Fitting an antibody to the helices of FliS

A helical surface that mixes greasy side chains with charged ones poses an awkward chemical problem. A binder gains by covering the nonpolar groups, but pays for any neighboring charge or amide that it pulls out of water and leaves without a partner. Here the surface belongs to FliS, a flagellar secretion chaperone from Nitrospirota, and the binder is an antibody Fv. All structures and binding effects described here are computed, not measured.

The target sequence: MKNEAVTQYRENNIASASPEETVLMLYNGAIKFLRDALGEVGRNTENKIILIDKSLKIIEYLQSCLNMEKGGEIAHNLNDLYDYIMVQITRANFKNDATMINEVIRLLLPIRDAWAEICRKGSRKPSPLPYGGKSEEAQSTKKIAVSV

The starting design: VH: DVQLQESGPSLVKPSQTLSLTCSVTGDAMRVFFWSWIRKFPGNRLEYMGYVDDLGNAYYNPSLKSRISITRDTSKNQYYLDLNSVTTEDTATYYCANESFTYWGQGTLVTVSA VL: DIVLTQSPATLSVTPGNSVSLSCRASQSVILFLHWYQQKSHESPRLLIKFVSILDSGIPSRFSGSGSGTDFTLSINSVETEDFGMYFCQQGLLFPDTFGGGTKLEIK

Modelled complex:
């Protein structure tokens, strides 16, 4: 049970969400955990670390779900971004630096907005989505939920 | 849709404080960070800074102690104060959301004696 | 600060021809390289986000490419409405920075 943050977030938002809506929900969750962690900087370091780790776990899950074979260049770019973001989250946590936490949120928001646009339009057909090959993604999601 | 509109004076004297307001209408839930950008004569764009939805502000080091960005979420308004202006601060000022997908119309501020 | 250098400063083109605009970053911006169009007396308009993704409502004659520090905006079959200023922008490292712009004008 390595992805408690993802499992907790999914259980709280179980509705019949599409794969794209699930990705959007995970972005929202990662951002929310980072924002909550900002509130703990200088107040409760242990809780800050827990919240940052939950966000980190969501980013790890998003990376693991990428369809690198069918997702094309977008999947590769997102994979590189997630590597970068995970490094920055780890640095922000070690330095206890609210500015660095906020900078990670600032990187995540435009990408989250792009996913929200996809969900609002329902435009799955003409765009190759980096998470479109769902058999492995769906399997991973089920494993995480069961293993909690 | 989200709409952003800048308002404030078009003429400010040197050494005074430039104060601008960004009003957000429409689906305000789509705007998370509120940025100020300015465009100088000669088409140079400068990112001035932003305020997040928790009220924390972050500024371009080039503007350091001269700049203040604040918000009033009850009014969906965001404010820019730039202190001790000089003629070099003459520019068109824009507000924008975090991804720069929504921009205000821009307001030209001239700093002149 | 990450410096973005755009070239050429001015590009004259006859409508119907294709053009490419260059943006070079002083260090890698991963995928946080975006392109904007600004016409006279208008606000900047996002064209391409994350190197190669067209923003909603942007015509398919626009495309973006590049990697590392070198990026290109391409316009296939320029139309009269395309004339104006084009800026690249990086959003990886605060403060965000913009290129100096390329003016696309009628030949």
């Amino acid at each position: 049970m390595k992805n408690e943050a993802v499992t907790q977030y999914r259980e709280n938002n179980i509705a019949s969400a599409s794969p794209e809506e699930t990705v959007l929900m995970l972005y929202n969750g990662a951002i929310k955990f980072l924002r909550d962690a900002l509130g703990e900087v200088g107040r409760n370091t242990e809780n800050k670390i827990i919240l940052i780790d939950k966000s980190l776990k969501i980013i790890e899950y998003l990376q693991s779900c990428l369809n690198m074979e069918k997702g094309g260049e977008i999947a590769h770019n997102l994979n590189d971004l997630y590597d970068y973001i995970m490094v920055q989250i780890t640095r922000a946590n070690f330095k206890n630096d609210a500015t660095m936490i906020n900078e990670v949120i600032r990187l995540l928001l435009p990408i989250r907005d792009a996913w929200a646009e996809i969900c609002r339009k329902g435009s799955r057909k003409p765009s190759p989505l980096p998470y479109g090959g769902k058999s492995e993604e769906a399997q991973s999601t089920k494993k995480i939920a069961v293993s909690v | 849709d989200v709409q952003l509109q800048e308002s404030g004076p078009s003429l400010v004297k040197p050494s005074q404080t430039l104060s601008l307001t960004c009003s957000v209408t429409g689906d305000a839930m789509r705007v998370f960070f509120w940025s100020w950008i300015r465009k100088f004569p000669g088409n140079r764009l400068e990112y001035m800074g932003y305020v997040d939805d928790l009220g924390n502000a972050y500024y371009n080091p080039s503007l350091k102690s001269r700049i203040s960005i604040t918000r009033d979420t009850s009014k969906n308004q965001y404010y820019l104060d730039l202190n001790s202006v000089t003629t070099e601060d003459t520019a068109t000022y824009y507000c924008a959301n975090e991804s720069f997908t929504y921009w205000g119309q821009g307001t030209l501020v001239t700093v002149s004696a | 600060d990450i410096v973005l250098t755009q070239s050429p400063a001015t590009l004259s083109v006859t409508p119907g021809n294709s053009v490419s605009l260059s943006c070079r970053a002083s260090q890698s911006v991963i995928l946080f390289l975006h392109w904007y169009q600004q016409k006279s007396h208008e606000s900047p308009r996002l064209l391409i986000k994350f190197v190669s993704i067209l923003d909603s409502g942007i015509p398919s004659r626009f495309s973006g490419s590049g990697s590392g520090t070198d990026f290109t905006l391409s316009i296939n079959s320029v139309e009269t409405e395309d004339f104006g200023m084009y800026f690249c922008q990086q959003g990886l490292l605060f403060p965000d920075t913009f290129g100096g712009g390329t003016k696309l004008e009628i030949k």

Numbering runs sequentially along each chain rather than following an antibody scheme. Antibody residues are marked heavy or light, and all others belong to FliS. Each round edits the current lead, initially the starting design, and is compared with it.

Round 1 combines Y to R at heavy position 50, F to M at light position 32 and F to R at light position 94. It scores about level with the start and is set aside. Both new light side chains keep their predecessors' packing partners. Heavy position 50 loses its hydrogen bonds to N102 and E103, while the light backbone gains bonds to R106, so gains and losses may cancel.

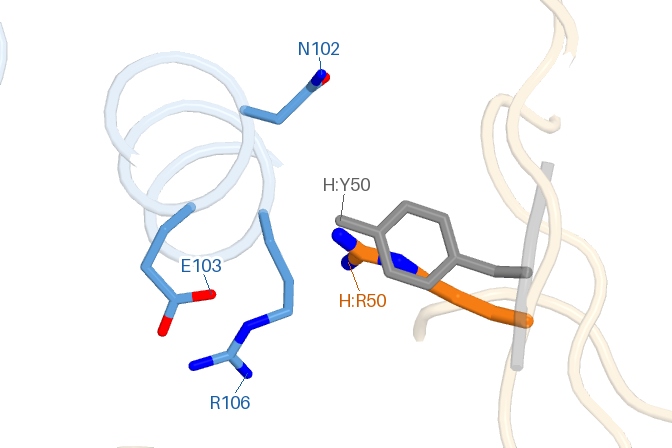
Y to R at heavy position 50, with the old side chain gray, the new one orange and target residues N102, E103 and R106 blue. These views use one predicted model apiece and draw its polar contacts as dashes; the text follows the consensus of the predictions, so the two can differ.

Round 2 tries A to T at heavy position 57, which is expected to make little difference and is not kept. Neither side chain makes steady contact with FliS. Heavy Y50 loses its hydrogen bonds here, suggesting that they contribute little.

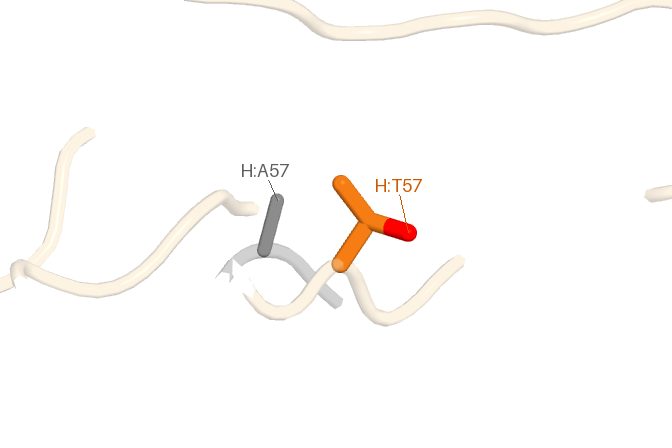
A to T at heavy position 57, with no target residue close enough to draw.

Round 3 pairs R to K at heavy position 30 with Y to R at heavy position 50. The pair is expected to enhance affinity, and this design becomes the current lead. Heavy R30 sat near the similarly positive R120, an encounter the lysine avoids. Heavy R50 hydrogen bonds to N102 and, unlike in round 1, forms a salt bridge with E103, despite lying near positive R106. The backbones of light G91 and light L92 also bond to R106. Reduced repulsion and new polar contacts could both contribute.

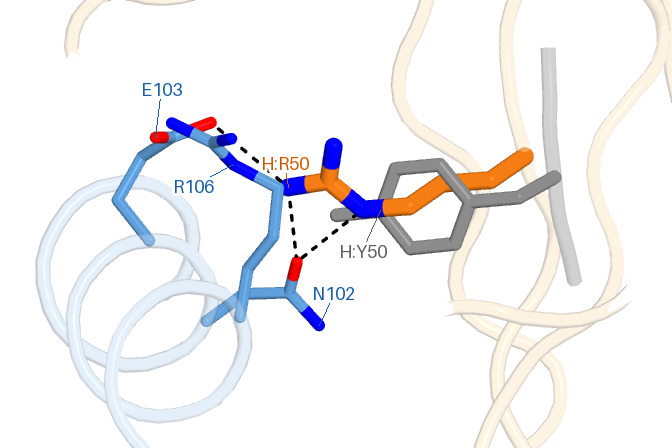
Y to R at heavy position 50, beside target residues N102, E103 and R106.

Round 4 makes three edits: F to Y at heavy position 32, R to Y at heavy position 50 and L to N at light position 31. The result scores far below the current lead and is dropped. No reliable bound structure emerges, leaving only the old contacts as clues. Heavy F32 lay against R35, I105 and L109, and light L31 against N77 and L78, so added polar groups may suit these partly greasy spots poorly.

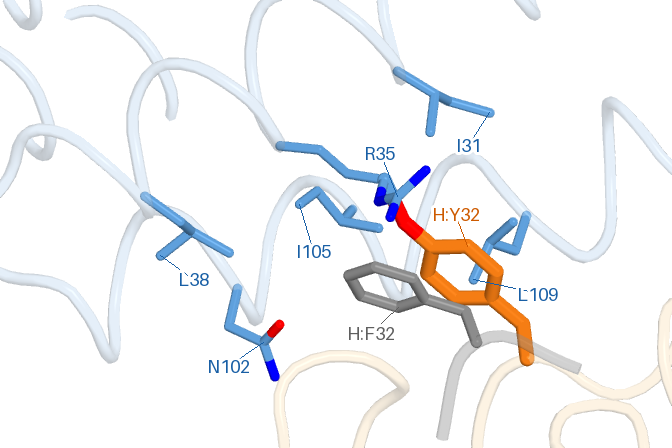
F to Y at heavy position 32, with target residues including R35, L38, I105 and L109.

Round 5 brings S to Y at light position 56 and F to E at light position 94. Together they are expected to hurt, so neither stays. The tyrosine reaches K121, where serine only grazed E117. The glutamate trades packing against E103 for a salt bridge with R106, but heavy R50 loses its bridge to E103. A new charge pair may come at the expense of an existing network.

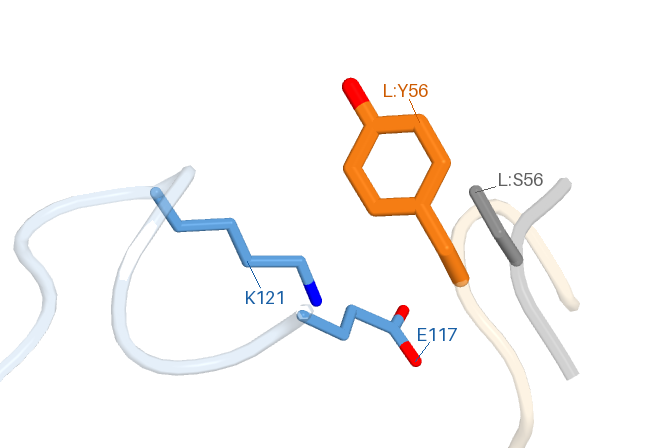
S to Y at light position 56, near target residues E117 and K121.

Round 6 tests F to A at heavy position 32, L to T at light position 31 and F to V at light position 50. This set is expected to reduce affinity and is discarded. Each smaller side chain gives up a nonpolar partner: alanine loses I105, threonine loses L78 and valine loses I111. Thinner packing is a plausible cause, though the salt bridge from light K49 to E117 also disappears.

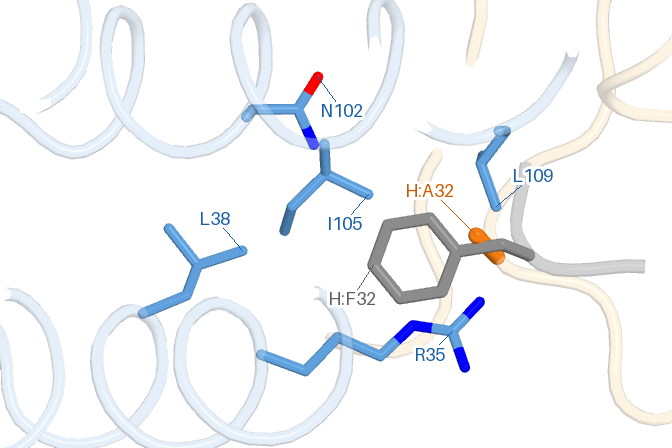
F to A at heavy position 32, facing target residues R35, L38, N102, I105 and L109.

Round 7 changes Y to N at heavy position 58. It scores below the current lead, which stands. The ring rested on T99 and N102, whereas the shorter asparagine only brushes T99 and E103. Heavy R50 also loses its hydrogen bond to N102, so the cost may come from a looser hold around that residue.

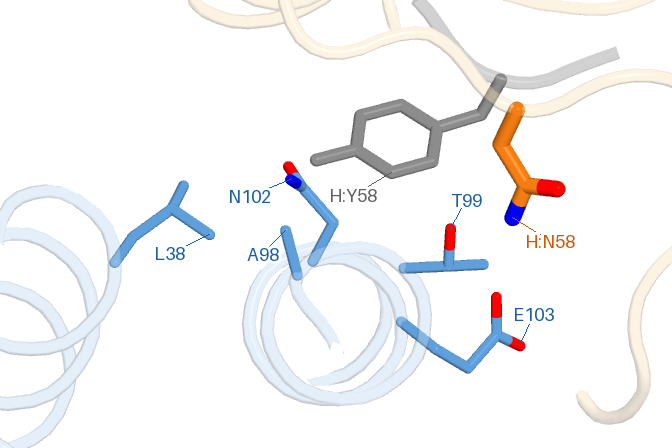
Y to N at heavy position 58, with target residues including T99, N102 and E103.

Round 8 couples F to L at heavy position 32 with F to A at light position 94. The edits are expected to hurt greatly and are left behind. Leucine keeps L109 but loses R35 and I105, and alanine hardly reaches E103. Heavy Y58 also comes away from T99 and N102. Removing both rings seems to loosen packing beyond the edited sites.

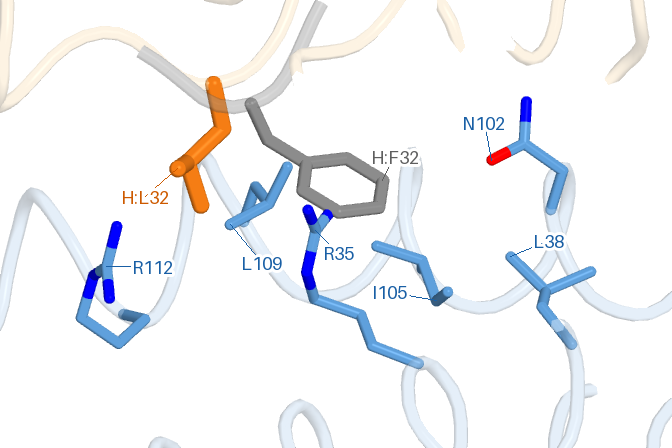
F to L at heavy position 32, with target residues including R35, I105 and L109.

In round 9, the edits are F to Y at heavy position 32 and G to L at light position 91. The design scores far below the current lead and goes no further. Its placement on FliS is too uncertain to read. Light G91 bonded to R106 through its backbone, and leucine might crowd that approach, but its effect cannot be separated from the tyrosine's.

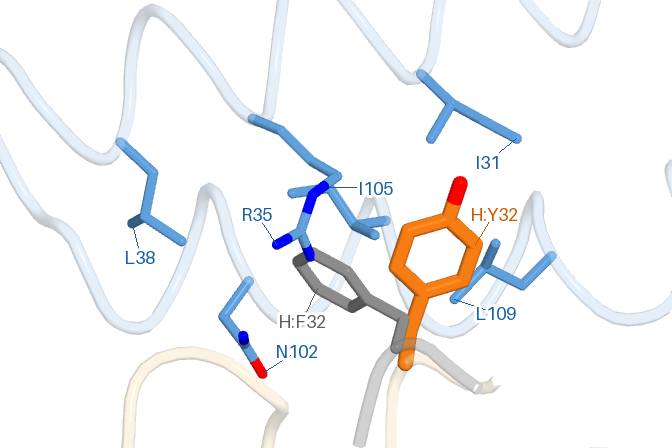
F to Y at heavy position 32, among target residues including I31, R35, I105 and L109.

Round 10 swaps D to Q at heavy position 53. Predicted affinity is about the same, and the aspartate stays. Its salt bridge with R35 gives way to a glancing contact, while light L92 gains packing against L107. The bridge may be worth little, as is common where water competes for both charges.

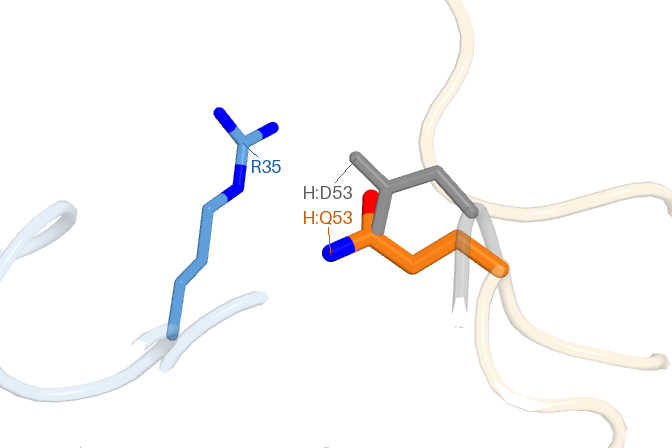
D to Q at heavy position 53, beside target residue R35.

Round 11 applies F to Y at both heavy position 33 and light position 50. This is expected to reduce affinity sharply, and both phenylalanines are retained. The heavy ring covered R106 and L109, and the light ring P110 and I111. Burying unpartnered hydroxyls could be costly, but without a dependable model of the complex this remains a guess.

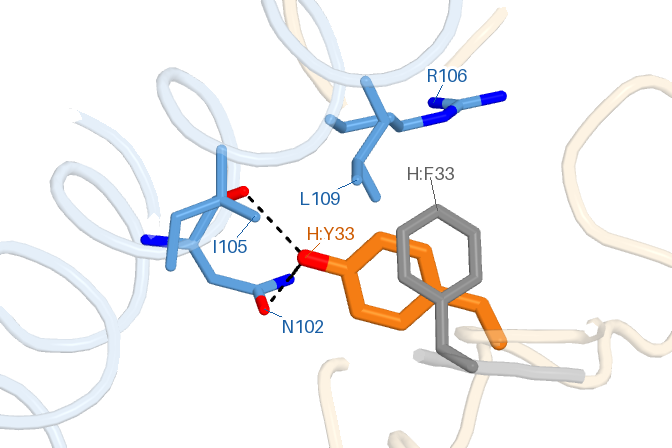
F to Y at heavy position 33, with target residues N102, I105, R106 and L109.

Round 12 edits the heavy chain three times: A to S at position 28, F to Y at position 32 and L to I at position 54. It scores below the current lead and is not adopted. Heavy position 28 has no stable contact either way. The tyrosine keeps R35 and L109 but loses I105, and isoleucine, branched differently from leucine, loses L38. Either packing loss could explain the decline.

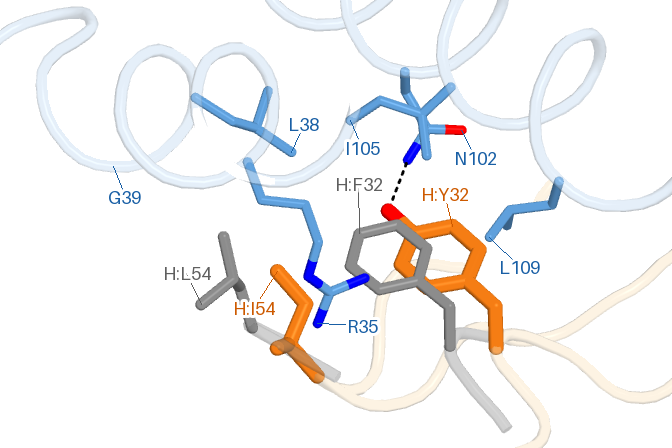
F to Y at heavy position 32 and L to I at heavy position 54, with target residues including R35, L38, I105 and L109.

Round 13 joins L to D at heavy position 54 with F to W at light position 50. The combination is expected to hurt badly and is discarded. No trustworthy binding arrangement is predicted. Judging from the old contacts, aspartate may put a charge against greasy L38, and tryptophan may be too bulky beside P110 and I111.

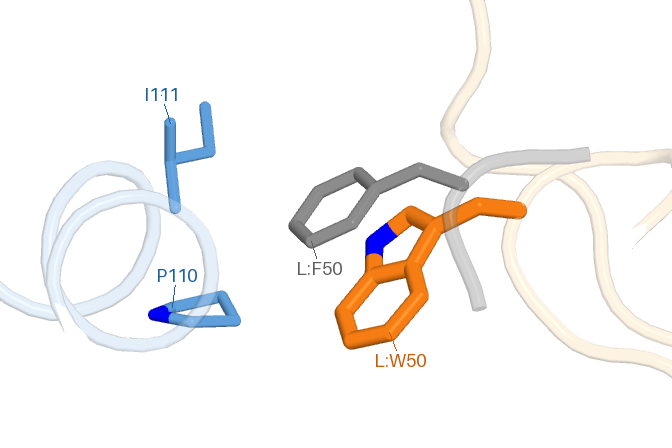
F to W at light position 50, next to target residues P110 and I111.

Round 14 tries R to Y at heavy position 50 with Y to F at heavy position 58. It scores about even with the current lead, which stays in place. Heavy Y50 replaces the E103 salt bridge with a hydrogen bond and loses the bond to N102. Heavy F58 still covers T99 and N102. Neither the bridge nor the hydroxyl at heavy position 58 appears essential.

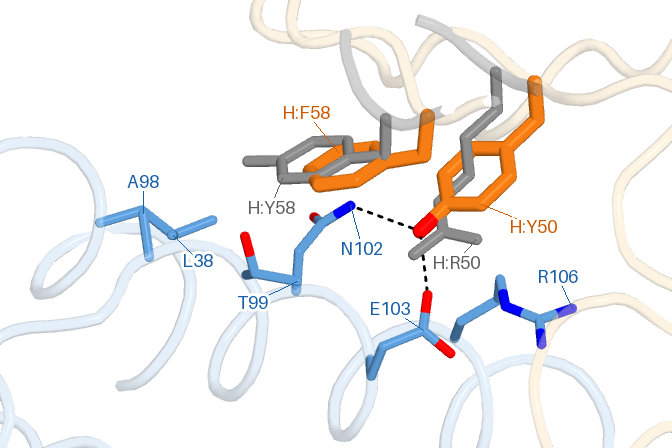
R to Y at heavy position 50 and Y to F at heavy position 58, with target residues including T99, N102, E103 and R106.

Round 15 changes V to I at light position 51. The edit is expected to help and enters the current lead. Valine had no steady contact and isoleucine only skims N77, so direct contact explains little. Light L31 now reaches L81, however, suggesting that the extra bulk adjusts the neighboring loop.

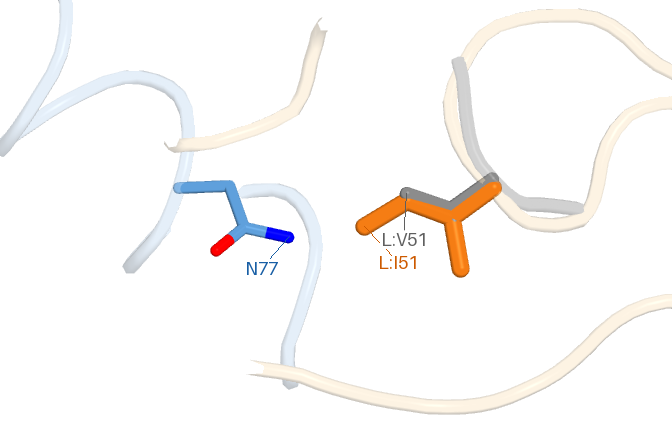
V to I at light position 51, near target residue N77.

Round 16 combines three heavy edits: R to Y at position 50, D to N at position 52 and Y to N at position 58. The design scores above the current lead and replaces it. Heavy Y50 gives up the arginine's E103 bridge but packs against N102 and R106 without charge repulsion. Heavy N52 preserves a hydrogen bond to N102, heavy N56 adds another, and heavy F32 reaches L38. These gains may outweigh the losses, which include the R35 salt bridge and the contact between light L31 and L81. Heavy N58, unfavorable alone in round 7, only grazes T99, but its neighbors may now engage N102 in its place.

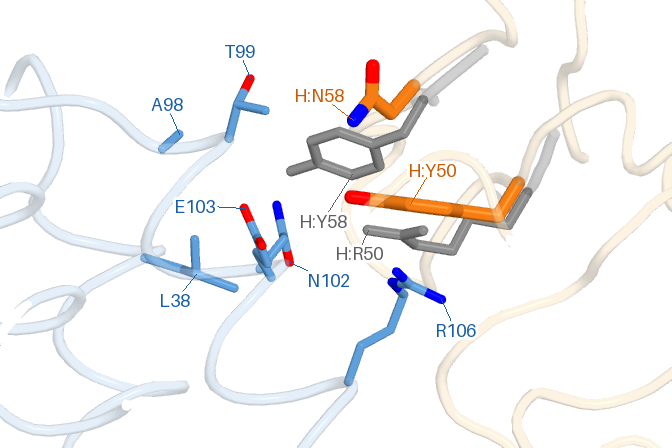
R to Y at heavy position 50 and Y to N at heavy position 58, with target residues including T99, N102, E103 and R106.

The round 16 design is the best overall, scoring far above the start with a confidently predicted interface. It carries heavy K30, heavy N52, heavy N58 and light I51, with heavy position 50 back at its original tyrosine.

The final design: VH: DVQLQESGPSLVKPSQTLSLTCSVTGDAMKVFFWSWIRKFPGNRLEYMGYVNDLGNANYNPSLKSRISITRDTSKNQYYLDLNSVTTEDTATYYCANESFTYWGQGTLVTVSA VL: DIVLTQSPATLSVTPGNSVSLSCRASQSVILFLHWYQQKSHESPRLLIKFISILDSGIPSRFSGSGSGTDFTLSINSVETEDFGMYFCQQGLLFPDTFGGGTKLEIK

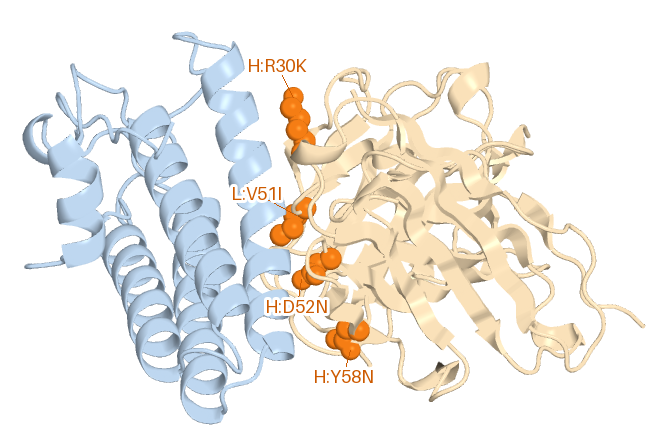
The final complex, with FliS pale blue, the antibody pale orange and side chains that differ from the start as orange spheres.

Against FliS, the predictions favor a closely fitted nonpolar core. Heavy F32, heavy F33 and heavy L54 cover the patch formed by L38, I105 and L109, while light F50 covers P110 and I111. Light I30, light L31, light F32 and light L92 extend the packing across L78, L81, Y84 and L107. Every design that replaced heavy F32, heavy F33, heavy L54, light L31 or light F50 scores lower, although none of those edits was tested alone. Beside this core, isoleucine is favored over valine at light position 51.

For the polar residues, the predictions favor surrounding N102 with a ring at heavy position 50 and hydrogen-bonding amides at heavy positions 52 and 56. Heavy position 58 seems to need a ring unless its neighbors take over that job. The best design also pairs light D96 with R106 and light K49 with E117, though neither was edited, while salt bridges to R35 and E103 look dispensable. The predictions argue against shrinking, enlarging or adding polar groups to the core side chains and, more tentatively, against bulk at light position 91 or a positive charge close to R120.